Engineer: Which surface of the target, a Dabb family protein from an Actinomycetota bacterium, does this antibody Fv cover?
The target sequence is MIHHVVLFSWKSPMSAEDVAAVGRALDGMVAGMPYVRSYHHGIDAGLKESGNADYGIVATFDNADDWRKYDTDEVHNKVRAEVIAPIVGARTVIQFSS
The starting design is VH: QVQLVQSGGEVKKPGASVKVSCKASGYDLTLRNYSWVRQAPGQGLEWMGWIRASSGETNYEQKFQGRVTMTTDTSTGTAYMELRSLTSDDTAVYYCARRVIELPEDGTLYFTHVWGQGTTVTVSS VL: DIQLTQSPDSLAVSLGERATINCKSSQSLLDDWLNLHLLAWYQQKPGQPPKLLIYWASTRESGVPDRFSGSGSGTDFTLTISSLQAEDVAVYYCQQSVDTPYTFGGGTKVDIK

Predicted complex (target, then binder):
Amino acid sequence: MIHHVVLFSWKSPMSAEDVAAVGRALDGMVAGMPYVRSYHHGIDAGLKESGNADYGIVATFDNADDWRKYDTDEVHNKVRAEVIAPIVGARTVIQFSS
Amino acid sequence: QVQLVQSGGEVKKPGASVKVSCKASGYDLTLRNYSWVRQAPGQGLEWMGWIRASSGETNYEQKFQGRVTMTTDTSTGTAYMELRSLTSDDTAVYYCARRVIELPEDGTLYFTHVWGQGTTVTVSS
Amino acid sequence: DIQLTQSPDSLAVSLGERATINCKSSQSLLDDWLNLHLLAWYQQKPGQPPKLLIYWASTRESGVPDRFSGSGSGTDFTLTISSLQAEDVAVYYCQQSVDTPYTFGGGTKVDIK
Repeated sequence: MIHHVVLFSWKSPMSAEDVAAVGRALDGMVAGMPYVRSYHHGIDAGLKESGNADYGIVATFDNADDWRKYDTDEVHNKVRAEVIAPIVGARTVIQFSS
Repeated sequence: QVQLVQSGGEVKKPGASVKVSCKASGYDLTLRNYSWVRQAPGQGLEWMGWIRASSGETNYEQKFQGRVTMTTDTSTGTAYMELRSLTSDDTAVYYCARRVIELPEDGTLYFTHVWGQGTTVTVSS
Repeated sequence: DIQLTQSPDSLAVSLGERATINCKSSQSLLDDWLNLHLLAWYQQKPGQPPKLLIYWASTRESGVPDRFSGSGSGTDFTLTISSLQAEDVAVYYCQQSVDTPYTFGGGTKVDIK
């Protein structure tokens, strides 16, 4: 099983409406992806005072080939390029097996 | 089907200001960034800046900083661009444009890039 | 600022023949994170706003005829109209969205010979 984790920090403060729009775009994208085993995302829960990212994505795939379908998907690339990238200041990404 | 409808053409004297409106209609999921682009007669397209409607954050091209103010009214879905201290070099058609992401009831995401019809501003003495 | 230089300034092509428009950038338009070249092509007919044809250097916007294609990488990009039609008479602009200001090329006017 492949775990795909992405953490974002915004380049400037985001309104609740902006953050909700990110979430809706991700939900719409994933709805067309039956090969995604699980997909969760959201704002930082505020459990630490500082140092955390602003937004996270945690997704799982049965194998690397299914992750590659996700990574190369046209809708995914549109959401990443047109919704996420314009507002992201920093990102960190990892894919690990379990 | 987001449409952008701009205010009508205006004639101004040098030193005056102009405020162009851009009303968005229709349904979308977008972050509501509006770009403003102008085009002088017989000339190419010139990017002026953008505004993120939800936050009011702006980014202006340097030649317009200090003369331009972009604002939005989210209750009416309207973006505004005000250009002050006009000269004859500001005679142009002014366009608003934005990215649109739609999620219709069929569940398919649609991505489009929508332009307003343009607003002609003429600056003459 | 990123400068975009289009060539030629104007072009006359017979109906049904190929039109080729070039756009050269002062720096790479590759976004490393997205692994995409952030270059767009617009068509503008007289009295109309611009219309998006191509984005990410080579991806056609929905509803754009397949005779329009984009290619190129790094700093050098091309818009090709494989078989020019009467309705393709327009001015064509490239635009980059790598870094603000999101500059346009100077435009290329395409006419029928």

Analyst: Mainly two helical stretches, around E17 to M29 and V75 to A85, and the neighbouring loops. Antibody residues are marked heavy or light and numbered sequentially along each chain; unmarked residues are the target's. The structures are modelled, so every binding effect is a prediction, not a measurement.

Engineer: The first design is heavy F111→R/light W33→F. Heavy F111, in CDR-H3, rests on K78, while light W33, in CDR-L1, lies against F8, R80, A85, V88 and R91. Where does it land relative to the start?

Analyst: Below it in predicted binding. No reliable bound arrangement emerges, so the new contacts are unknown. Arginine might repel K78, and phenylalanine offers less surface than tryptophan, but neither is tested alone.

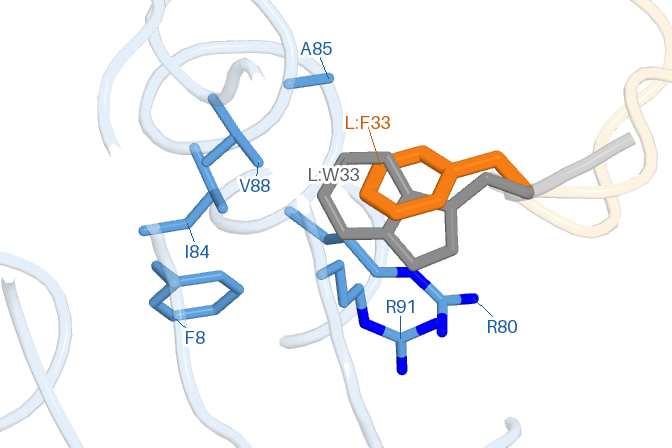
Light W33→F is shown near F8, R80, A85 and R91, with the old side chain gray, the new one orange and target residues blue. Only one of the repeated predictions is pictured each time, with dashes for its possible hydrogen bonds; the text counts only contacts that most of the models share.

Engineer: Next is heavy N33→I/S54→Y/T108→Q. Heavy S54, in CDR-H2, touches E17 and hydrogen-bonds to D18; the other two make no lasting contact. Does this leave binding unchanged?

Analyst: No, predicted binding goes up, making this the running best. Heavy Y54 keeps E17 without the D18 bond, heavy I33 grazes P86, and heavy Q108 stays free. Elsewhere, heavy Y27 hydrogen-bonds to R24, and heavy R52 gains a salt bridge to D18 and a bond to the P13 backbone. Some benefit may therefore be indirect.

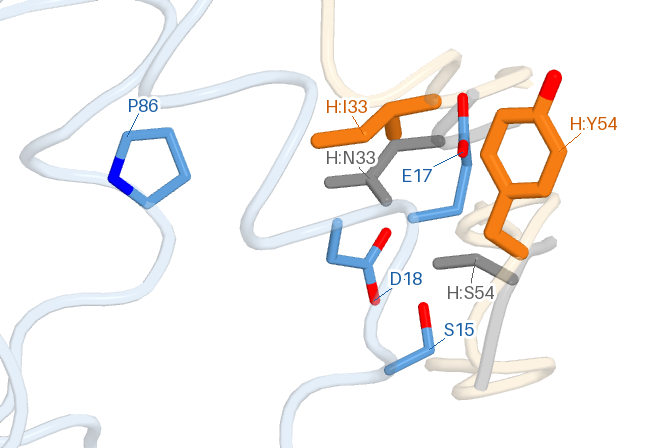
Heavy S54→Y/N33→I is shown with S15, E17, D18 and P86.

Engineer: Does heavy F111→W/light L34→F weaken or strengthen binding? Heavy F111 sits on K78; light L34 touches R80, A81 and A85, with a backbone hydrogen bond to R80.

Analyst: It weakens predicted binding, and the placement is too uncertain to read contacts from. Both side chains grow, so crowding against the helix is plausible.

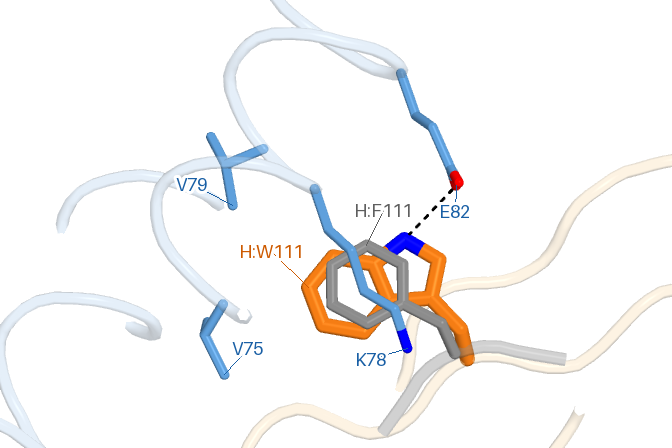
Heavy F111→W is shown with V75, K78, V79 and E82.

Engineer: Heavy L31, in CDR-H1, reaches D18, V83 and I87, and light L36 brushes A81. Characterise the effect of heavy L31→V/light L36→A.

Analyst: Unfavourable: modelled binding suffers. Heavy V31 retains only D18, light A36 loses contact, and heavy R52 drops its P13 bond, though light W33 picks up F8. The shorter side chains probably leave nonpolar surface uncovered.

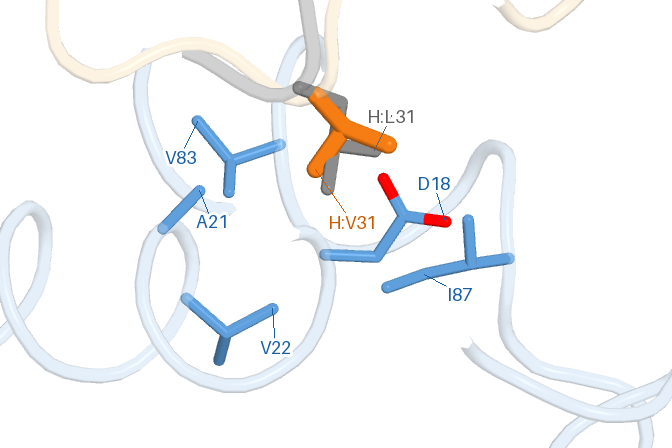
Heavy L31→V is shown with D18, A21, V83 and I87.

Engineer: What is your best estimate for heavy Y54→S/light L34→I? The tyrosine lies on E17, and the leucine holds R80, A81 and A85.

Analyst: Binding weakens, by this estimate. Heavy S54 regains the D18 bond but leaves E17, while heavy R52 loses P13 and I87. Light I34 gives up A85 and the R80 backbone bond. One recovered hydrogen bond apparently cannot cover those losses.

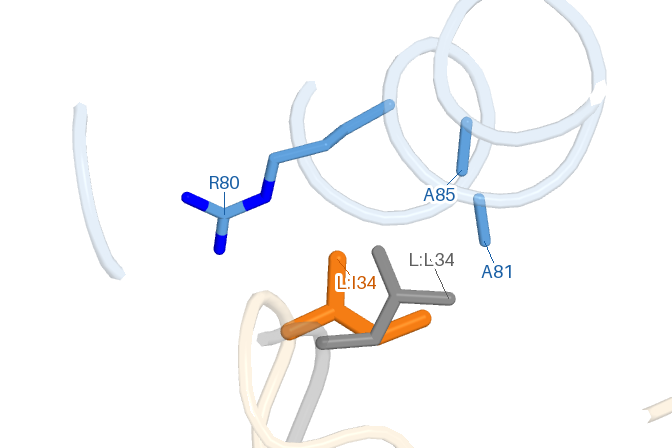
Light L34→I is shown with R80, A81 and A85.

Engineer: In heavy T30→G/H113→L, the threonine only skims A21 and the histidine has no lasting contact. Where does this design land?

Analyst: Far above the running best in predicted binding, and it takes over. Heavy G30 still skims A21 and heavy L113 stays off the target, so their own contacts don't explain it. Heavy L31 gains P86 and heavy F111 gains V79, while heavy E57 loses a bond to S12 and light W33 loses I84. Glycine's flexibility may let the loop settle, or leucine may adjust CDR-H3.

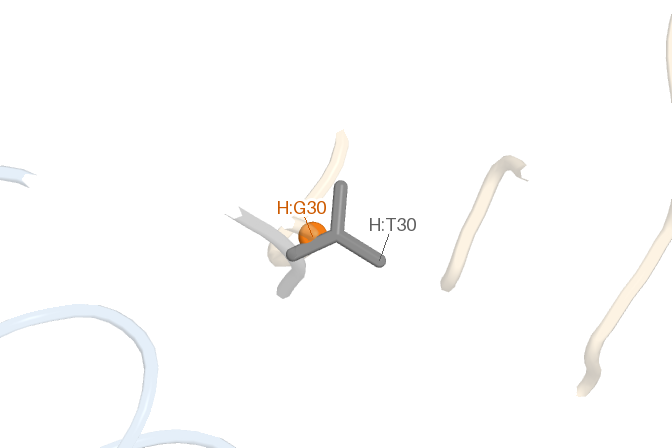
Heavy T30→G is shown, with no target residue close enough to draw.

Engineer: Does heavy Y27→R/L29→V/G30→V leave binding unchanged? Heavy Y27 hydrogen-bonds to R24, heavy L29 leans on it, and heavy G30 brushes A21.

Analyst: No, predicted binding drops sharply. Heavy R27 makes no lasting contact, although heavy V29 keeps R24 and adds a backbone bond. Heavy V30 grazes A21, A25 and V83. Heavy L31 loses P86, and heavy R52 its D18 salt bridge. Two adjacent branched residues may distort the loop, and arginine is a poor partner for R24.

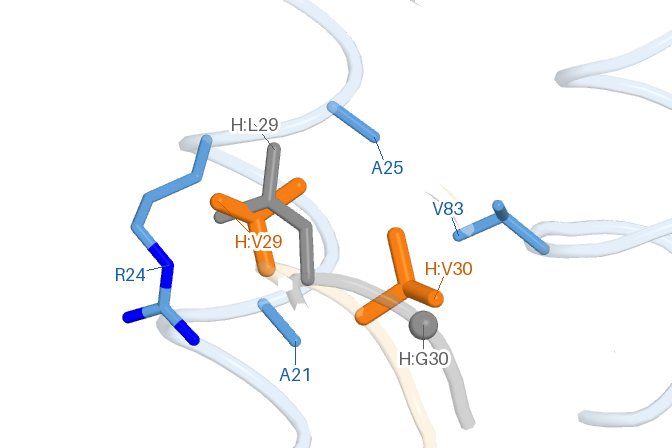
Heavy L29→V/G30→V is shown with A21, R24, A25 and V83.

Engineer: Now heavy Y54→L/heavy I101→V/light T59→A. Heavy Y54 covers E17, heavy I101 lightly touches E82 and V83, and light T59 brushes E74. Weaker or stronger?

Analyst: Weaker, in the prediction. Heavy L54 touches both E17 and D18, and light Y55 gains a bond to E74, but heavy V101 loses E82 and light A59 loses E74. Either the missing ring or the trimmed peripheral contacts could be responsible.

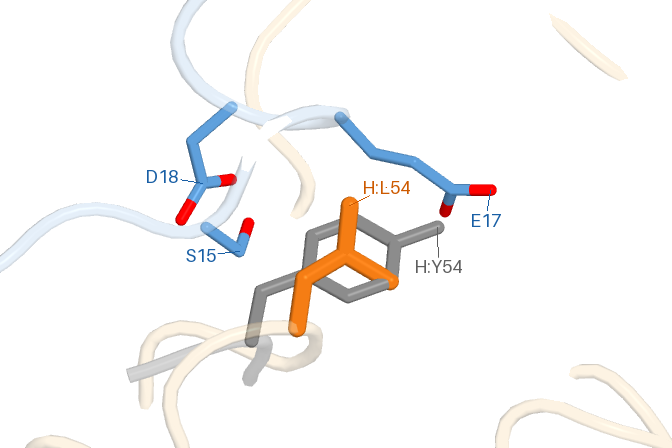
Heavy Y54→L is shown with S15, E17 and D18.

Engineer: Characterise heavy R52→N/Y54→F, where the arginine forms a salt bridge with D18 and the tyrosine rests on E17.

Analyst: Neutral: predicted binding is about the same, and the running best stays. Heavy N52 hydrogen-bonds to D18 and heavy F54 keeps E17. This suggests that a neutral donor can serve D18 and that the tyrosine hydroxyl is dispensable.

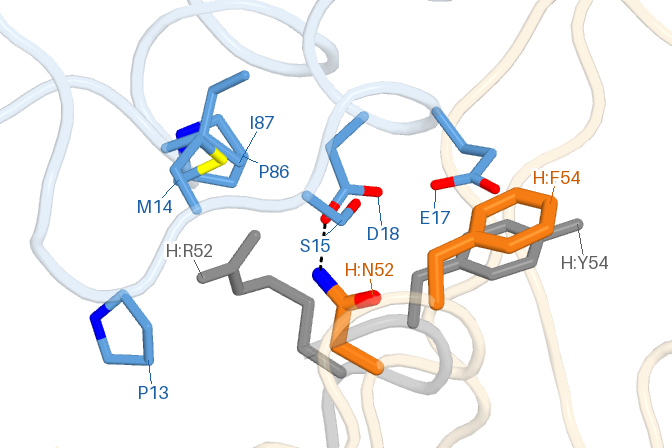
Heavy R52→N/Y54→F is shown with P13, E17, D18 and I87.

Engineer: Heavy R99, in CDR-H3, lies against E82 and forms a salt bridge with it. What is your estimate for heavy R99→I?

Analyst: Binding strengthens, by this estimate, giving a new running best. Heavy I99 still touches E82, light W33 regains I84, and light Y55 bonds to E74. This substitution stands alone, so it earns the credit. Perhaps the salt bridge never repaid the cost of stripping water from arginine, or the smaller side chain lets its neighbours fit better.

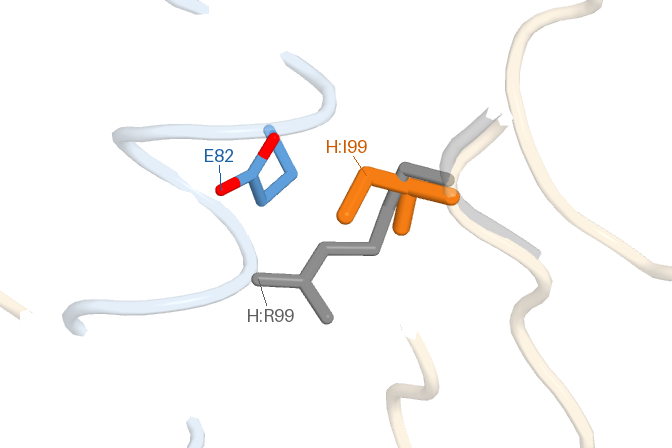
Heavy R99→I is shown with E82.

Engineer: Heavy G30→T/Y54→S/Q108→T restores three starting residues. Those positions currently graze A21, cover E17 and rest on V75, respectively. Where does it land?

Analyst: Far below the running best, as modelled. Heavy T30 still grazes A21, heavy S54 trades E17 for a D18 bond, and heavy T108 hardly reaches V75. Heavy R52 loses its P13 bond and heavy E57 its salt bridge to K11. The P13 bond is also lost in the earlier serine design, suggesting that the ring helps position CDR-H2.

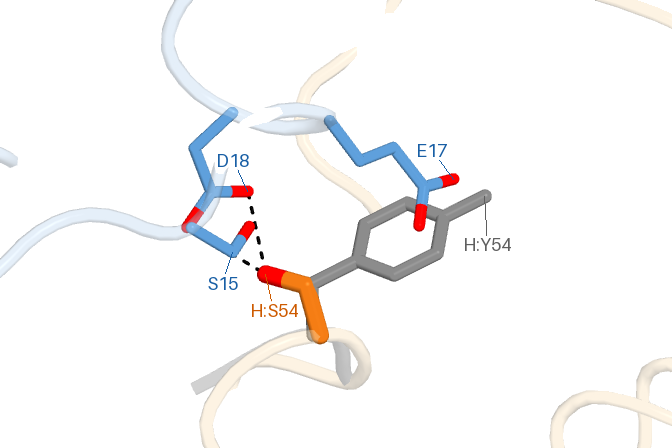
Heavy Y54→S is shown with S15, E17 and D18.

Engineer: Does heavy G30→D/heavy S55→E/light Y55→D leave binding unchanged? Heavy G30 skims A21 and heavy S55 touches P13. Light Y55, a framework residue, lies on K78 and hydrogen-bonds to it and E74.

Analyst: No, predicted binding falls steeply. The heavy substitutions keep their contacts, but light D55 loses the tyrosine's and sits near the like-charged E82. Heavy L31 shifts from P86 to I87. Three added acids probably clash with a surface already carrying D18, E74 and E82.

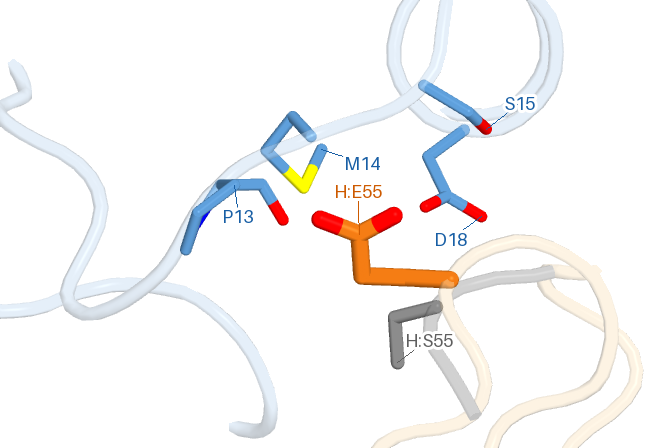
Heavy S55→E is shown with P13, M14, S15 and D18.

Engineer: Heavy I33 now sits on P86, and heavy F111 on K78, V79 and E82. Does heavy I33→W/F111→W weaken or strengthen binding?

Analyst: It greatly weakens predicted binding. Heavy W33 keeps P86, and heavy W111 exchanges E82 for V75. Heavy L31 loses P86, heavy R52 its P13 bond and heavy E57 its K11 bridge. The larger rings may push neighbouring loops out of position.

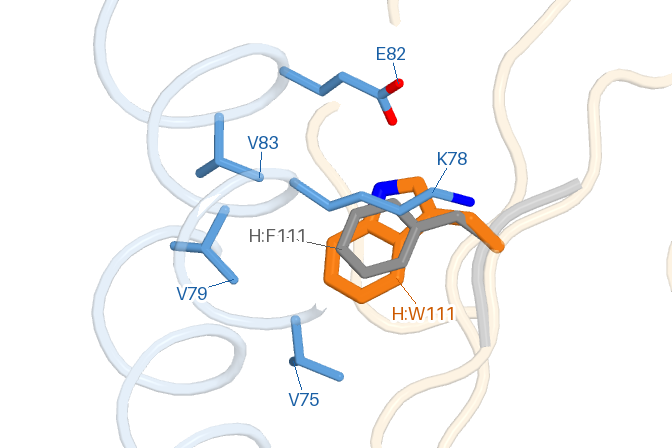
Heavy F111→W is shown with V75, K78, V79, E82 and V83.

Engineer: Characterise heavy F111→M alone, replacing the ring that meets K78, V79 and E82.

Analyst: Unfavourable: computed binding suffers. Methionine touches the same three residues, although light W33 loses I84, so the contacts explain little. A rigid, flat ring of phenylalanine's size probably fits better than a flexible chain.

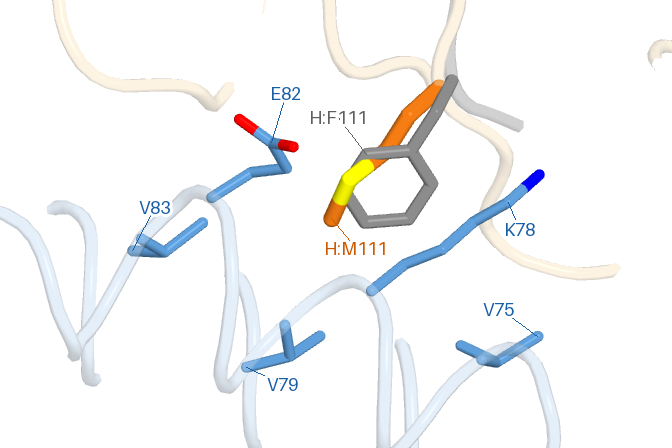
Heavy F111→M is shown with V75, K78, V79, E82 and V83.

Engineer: What is your estimate for heavy L31→Y/R52→W/L109→I? Heavy L31 touches D18, V83 and P86. Heavy R52 sits near K11, touches I87 and bonds to D18 and P13. Heavy L109 covers A25, G28, M29 and V75.

Analyst: Binding weakens greatly, by this estimate. Heavy Y31 keeps only D18, heavy W52 lies on P86 and I87 without the polar bonds, and heavy I109 loses V75. Heavy Y54 also leaves E17. Poorer nonpolar fit and the lost D18 pairing may both contribute.

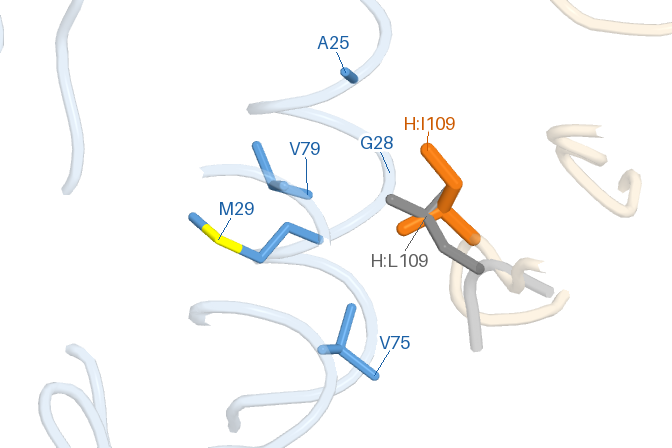
Heavy L109→I is shown with A25, G28, M29, V75 and V79.

Engineer: Which design is best overall?

Analyst: The one carrying heavy T30→G/N33→I/S54→Y/R99→I/T108→Q/H113→L, with the light chain unchanged. Its predicted binding is far better than the start's, and its interface is confidently modelled.
Its sequence is VH: QVQLVQSGGEVKKPGASVKVSCKASGYDLGLRIYSWVRQAPGQGLEWMGWIRAYSGETNYEQKFQGRVTMTTDTSTGTAYMELRSLTSDDTAVYYCARIVIELPEDGQLYFTLVWGQGTTVTVSS VL: DIQLTQSPDSLAVSLGERATINCKSSQSLLDDWLNLHLLAWYQQKPGQPPKLLIYWASTRESGVPDRFSGSGSGTDFTLTISSLQAEDVAVYYCQQSVDTPYTFGGGTKVDIK

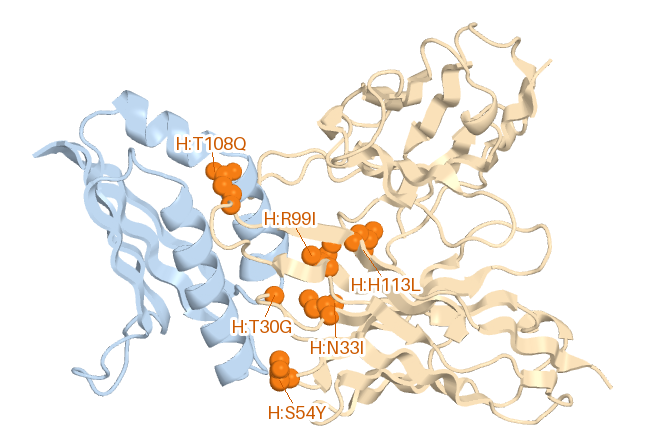
The final complex is shown with the target pale blue, the binder pale orange and side chains that differ from the start as orange spheres.

Engineer: So what does this target want from a binder?

Analyst: The predictions favour close-fitting nonpolar side chains: heavy L31 and I33 by P86, heavy L109 across A25, G28, M29 and V75, and heavy F111 on K78, V79 and E82. Light W33, L34 and W56 cover the stretch from N77 to A85. Heavy 99 does better with isoleucine than arginine, despite facing an acid.

They also favour glycine at heavy 30, a ring at heavy 54 and a hydrogen-bond donor at heavy 52 for D18. Heavy Y27 pairs with R24, heavy E57 with K11, and light Y55 with E74 and K78.

Avoid clusters of added acids, shortening the contact leucines, and larger rings at heavy 31, 33, 52 or 111. Only the preferences at heavy 99 and 111 have support from single substitutions; the rest are inferred from combined changes and modelled contacts.